An arginine sits in a loop near the N-terminus of our target, a bacterial DUF4258 domain-containing protein, and the starting nanobody meets it with three side chains. The rest of the site takes in acidic residues, a helix and neighboring strands.

Target: MHSHRFDRPIRITAHARNRMIERGIDEILLQDLIETGEVRHKDDRRLWIAKCYPQRNDNLVCAAAALESALVIKTLMHHFSWEKKP

Starting nanobody: QVQLQESGGGLVQPGGSLRLSCAASGSTSGIIMMGWYRQVPGKERELVATIYRNGKTRFADSARGRFTISRGNAKNTVYLQMNNLKPEDTAVYYCWSDTYRGRYTQTWGQGTQVTVSS

Numbering runs sequentially along each chain, with no antibody scheme. All structures here are models, and every effect comes from a computed assessment of the interface, not from measurement. Each variant is compared with the working design, the best one so far.

## R58→H

Binder R58, in CDR2, forms a salt bridge with target D32 and rests against E35. R58→H gives a predicted loss. Histidine hydrogen-bonds to D32 and touches target T36, but this shorter, mostly neutral side chain probably suits the acidic patch less well.

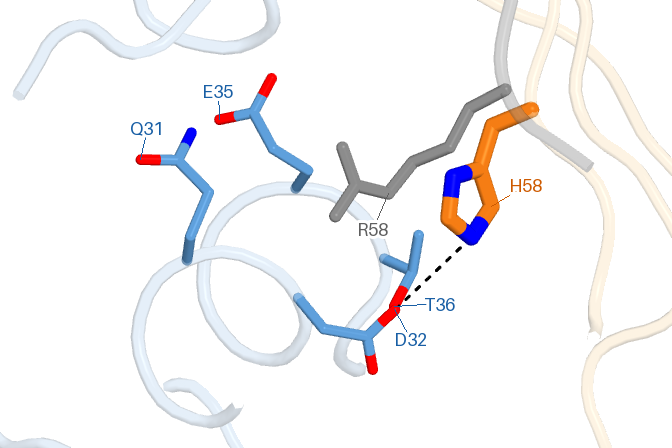
R58→H near target Q31, D32, E35 and T36, with the old side chain gray, the new one orange and target residues blue. Each close-up shows one of several predicted models, with close polar atoms joined by dashes; the text goes by what most predictions agree on, which may be fewer bonds.

## M33→D

In CDR1, M33 lies against that arginine, target R5. The calculation strongly disfavors M33→D and finds no reliable binding mode. An acid beside arginine sounds attractive, but aspartate may give up useful nonpolar contact, and target E35 could repel it.

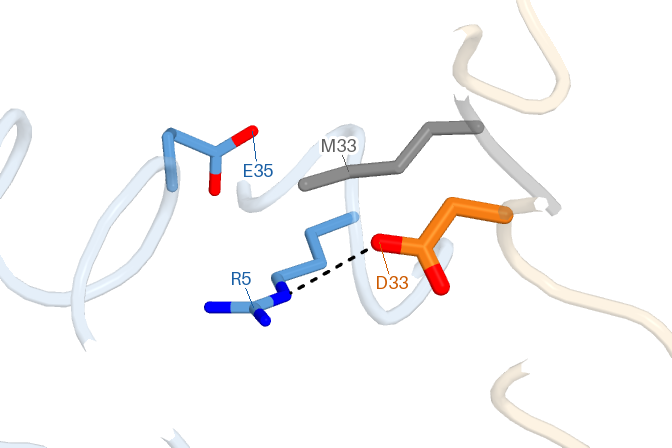
M33→D with target R5 and E35.

## Y52→R

Y52 in CDR2 contacts target H4 and R5 and hydrogen-bonds to E35, including its backbone. Y52→R is predicted to be advantageous and joins the working design. The arginine forms a salt bridge with E35, and the framework adds contacts with target K51, P54 and L60. Charge pairing plausibly outweighs the lost aromatic packing.

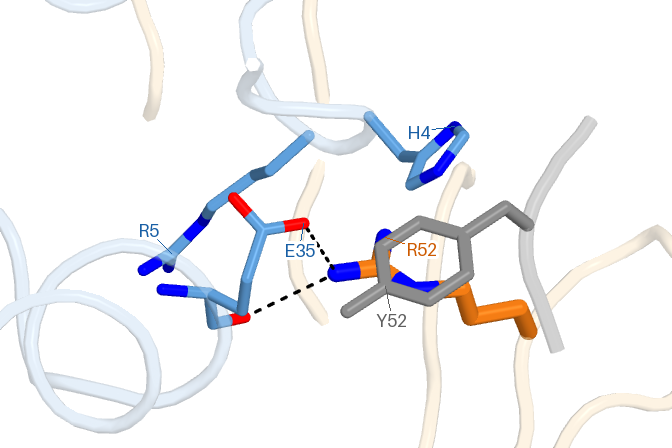
Y52→R with target H4, R5 and E35.

## R58→L/R103→N

Binder R58 pairs with target D32, while R103 in CDR3 pairs with D44 and leans on H41 and D43. For R58→L/R103→N, the predicted effect is strongly negative, and the model cannot place the nanobody with confidence. Two salt bridges go at once, so neither replacement can be blamed alone.

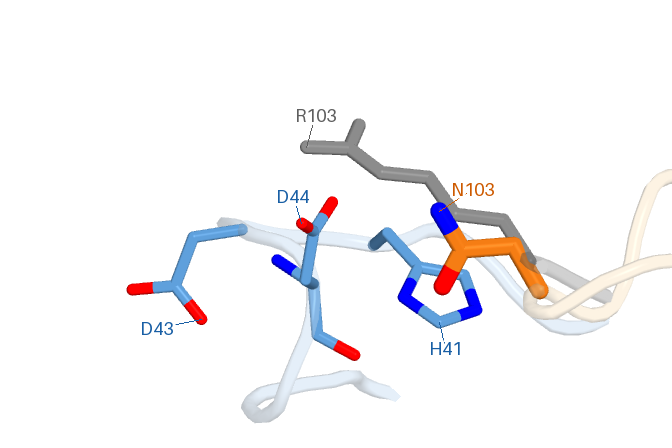
R103→N laid onto the earlier pose, with target H41, D43 and D44.

## R52→Y/R58→S/Q106→D

R52→Y/R58→S/Q106→D changes the partners of target E35 and D32, plus a CDR3 glutamine that hydrogen-bonds to the backbone of V39. A large predicted loss follows, with no dependable pose. Removing two positive charges and adding a negative one probably fits this acidic surface poorly.

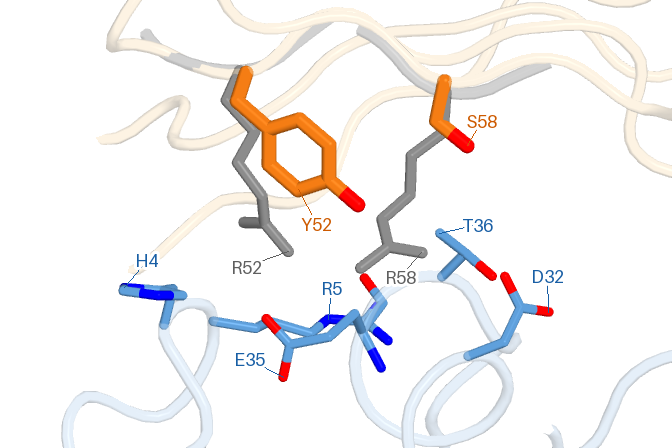
R52→Y/R58→S laid onto the earlier pose, with target H4, R5, D32, E35 and T36.

## Q106→N

Q106→N alone shortens the side chain that touches and hydrogen-bonds to target V39. The calculation favors it, and it is carried forward. Asparagine keeps the backbone bond, and both it and binder W108 now contact target E38. The shorter amide may let the surfaces sit closer.

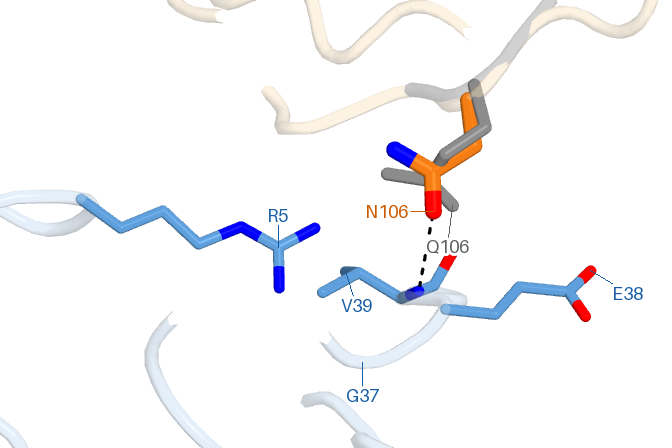
Q106→N with target R5, G37, E38 and V39.

## I32→E

Binder I32, in CDR1, now only grazes target R5. I32→E is predicted to be very damaging, leaving the complex uncertain. So faint a contact does not explain this, though extra negative charge in CDR1 may be unwelcome.

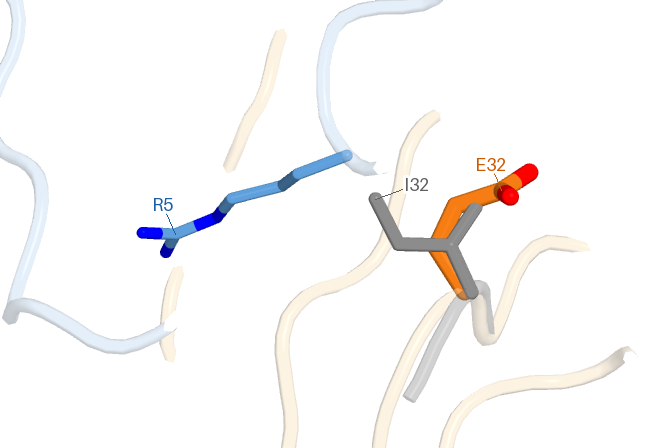
I32→E laid onto the earlier pose, with target R5.

## R103→H

R103→H replaces the arginine that lies across target H41 and D43 and pairs with D44. The result is a large predicted loss, without a trustworthy pose. Histidine may lack the reach and flexibility to engage D44.

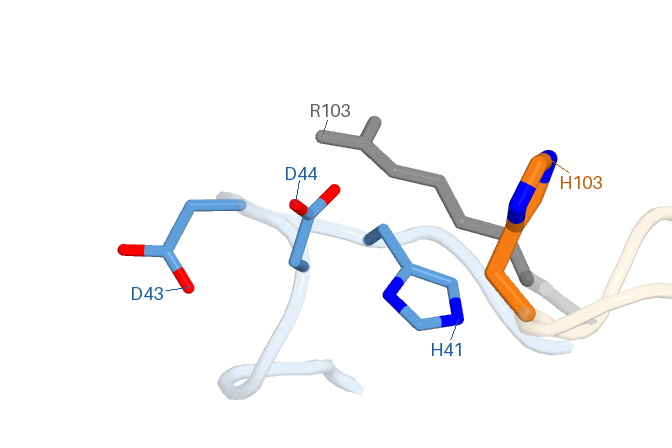
R103→H laid onto the earlier pose, with target H41, D43 and D44.

## I32→T/N54→D/D98→E

Binder I32 brushes target R5, N54 in CDR2 has no steady partner, and D98 in CDR3 forms a salt bridge with R5. I32→T/N54→D/D98→E brings a predicted gain, and all three enter the working design.

E98 keeps the bridge and also packs against R5, while T32 makes no lasting contact and D54 sits near the like charge of target D7. The nanobody shifts: R52 now pairs with D7, R58 touches H4, and some framework contacts go. The longer acid is a plausible contributor, but the replacements are not tested separately.

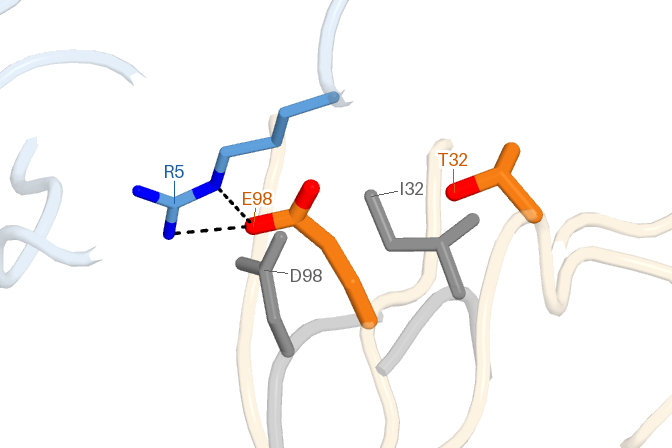
D98→E and I32→T with target R5.

## R103→Q/N106→S

R103 still bridges to target D44, whereas N106 now just skims R5 and V39. The predicted effect of R103→Q/N106→S is positive, so both are kept. Q103 lies against target H41 and D44 and hydrogen-bonds to D44, while S106 hardly meets R5. The credit cannot be divided, but position 103 evidently can do without a charge when a long, flexible donor is present.

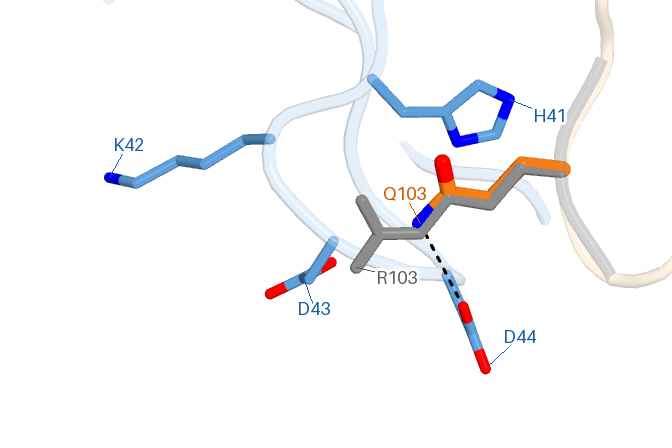
R103→Q with target H41, K42, D43 and D44.

## G102→S/Y104→R

In CDR3, G102 lightly touches target H41 and D44. Y104 nestles against F6, H41 and L67, hydrogen-bonds to R8 and makes a backbone bond to H41. G102→S/Y104→R is heavily disfavored by the calculation, and no convincing pose emerges. Arginine likely fits the tyrosine's partly nonpolar niche badly, although losing glycine could also strain the loop.

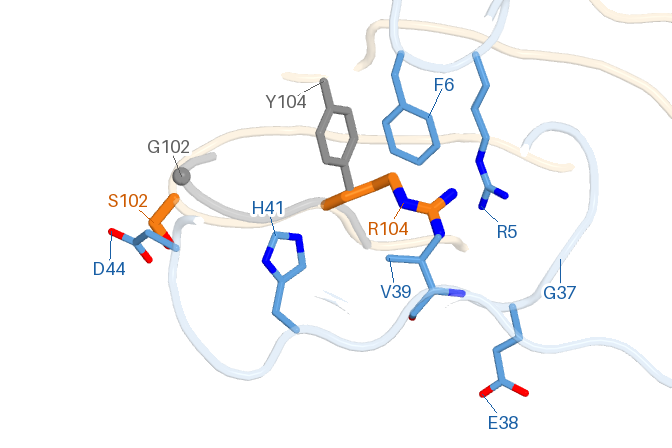
Y104→R and G102→S laid onto the earlier pose, with target R5, F6, G37, E38, V39, H41 and D44.

## R52→L/S106→A

Binder R52 pairs with target D7 and hydrogen-bonds to the backbone of H4, while S106 has only a glancing contact with R5. R52→L/S106→A produces a large predicted loss and an unresolved binding mode. Leucine can make neither of arginine's polar interactions, so it is the likelier cause.

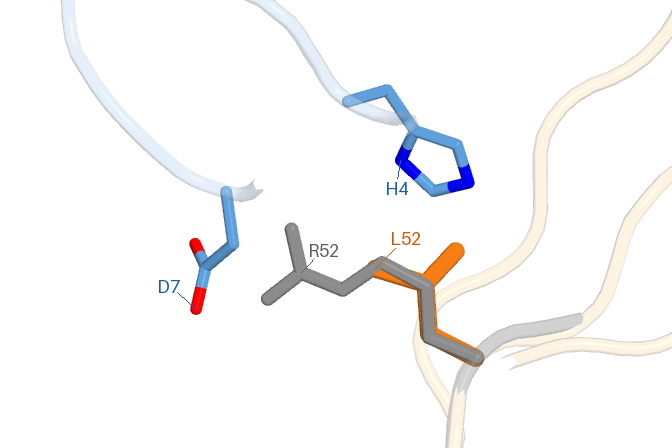
R52→L laid onto the earlier pose, with target H4 and D7.

## E98→G

E98→G removes the side chain that packs and pairs with target R5. It is predicted to be severely damaging, and the nanobody's placement becomes unreliable. Since both aspartate and glutamate form the bridge, an acid here appears important, though glycine may also loosen CDR3.

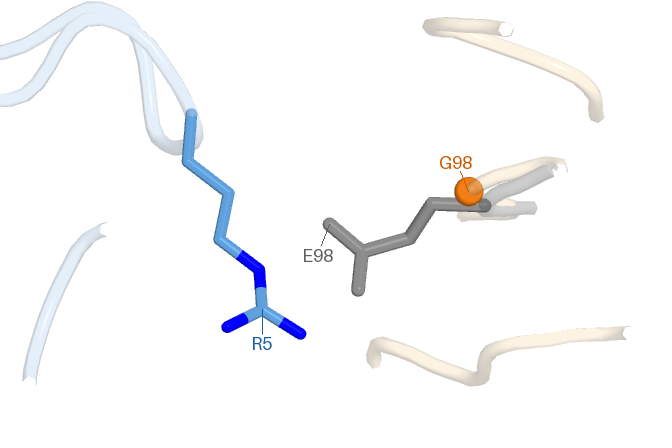
E98→G laid onto the earlier pose, with target R5.

## M33→T/T50→M/R52→K

Binder M33 touches target R5, T50 in CDR2 hydrogen-bonds to H4, and R52 engages H4 and D7. With M33→T/T50→M/R52→K comes a large predicted loss. The pose shifts, T33 has no steady partner, M50 rests on target T36, and K52 touches H4 without bridging to D7. Keeping the positive charge does not preserve the network in this combination.

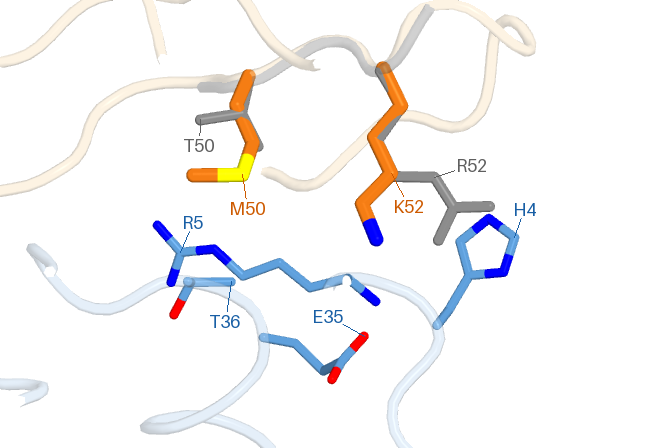
R52→K and T50→M with target H4, R5, E35 and T36, the old binder laid onto the new pose.

## T50→L/G102→T/Q103→N

T50→L/G102→T/Q103→N alters the hydrogen-bond partners of target H4 and D44, along with the glycine that grazes H41 and D44. The calculation strongly disfavors it and settles on no clear pose. Leucine cannot replace the hydroxyl, threonine may constrain the loop, and asparagine may fall short of D44. Any of these could matter.

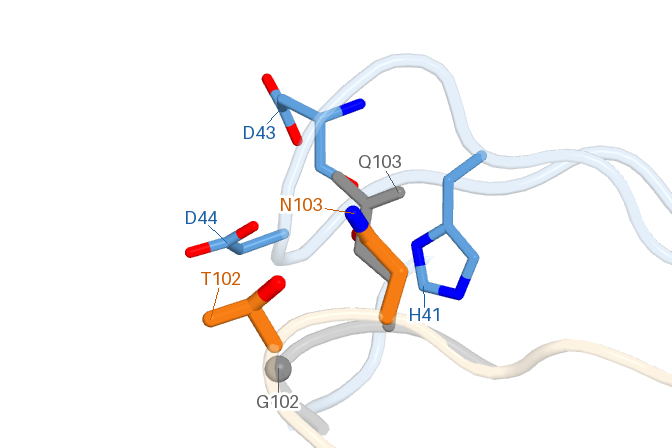
Q103→N and G102→T laid onto the earlier pose, with target H41, D43 and D44.

## K56→R

K56, in CDR2, makes only passing contact with target H4. K56→R is predicted to be tolerated, with essentially no change, and the working design keeps its lysine. R56 gains a salt bridge to target D7 as R52 loses its own, so one pairing seems simply to replace another.

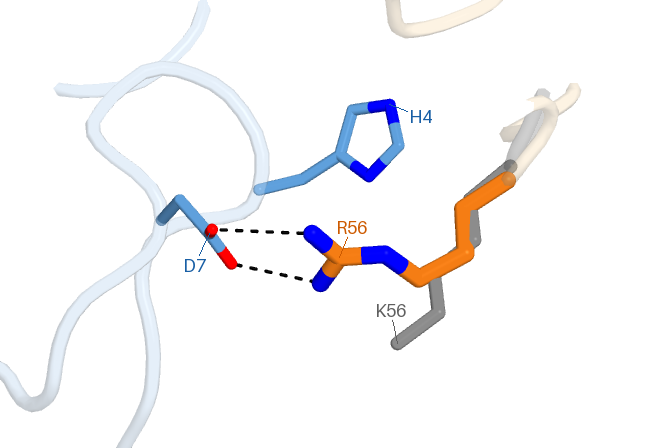
K56→R with target H4 and D7.

## What this target wants

The best design differs from the start by I32→T/Y52→R/N54→D/D98→E/R103→Q/Q106→S. It shows a large predicted gain and a confidently modelled interface.

Final nanobody: QVQLQESGGGLVQPGGSLRLSCAASGSTSGITMMGWYRQVPGKERELVATIRRDGKTRFADSARGRFTISRGNAKNTVYLQMNNLKPEDTAVYYCWSETYRGQYTSTWGQGTQVTVSS

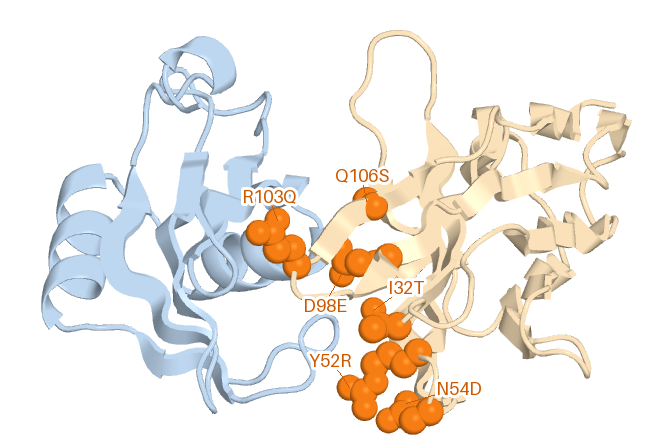
The final complex, with the target pale blue, the binder pale orange and side chains that differ from the start as orange spheres.

Around target R5, the predictions favor an acid at binder position 98, glutamate in the best design, with methionine at 33 for packing. Beside target H4, D7 and E35, they favor arginines at 52 and 58. Position 103 appears to need a long hydrogen-bond donor, glutamine or arginine, to reach D44.

Binder Y104 supplies an aromatic ring against target F6, H41 and L67, and T50 a hydroxyl for H4. These and G102 look worth keeping, though each is changed only alongside other residues. Framework Y37, L47 and E44 complete the interface at target T36, C52 and P54.

The predictions disfavor acids at 32 or 33, histidine at 58 or 103, and glycine at 98. They also show no benefit from a second arginine competing for target D7.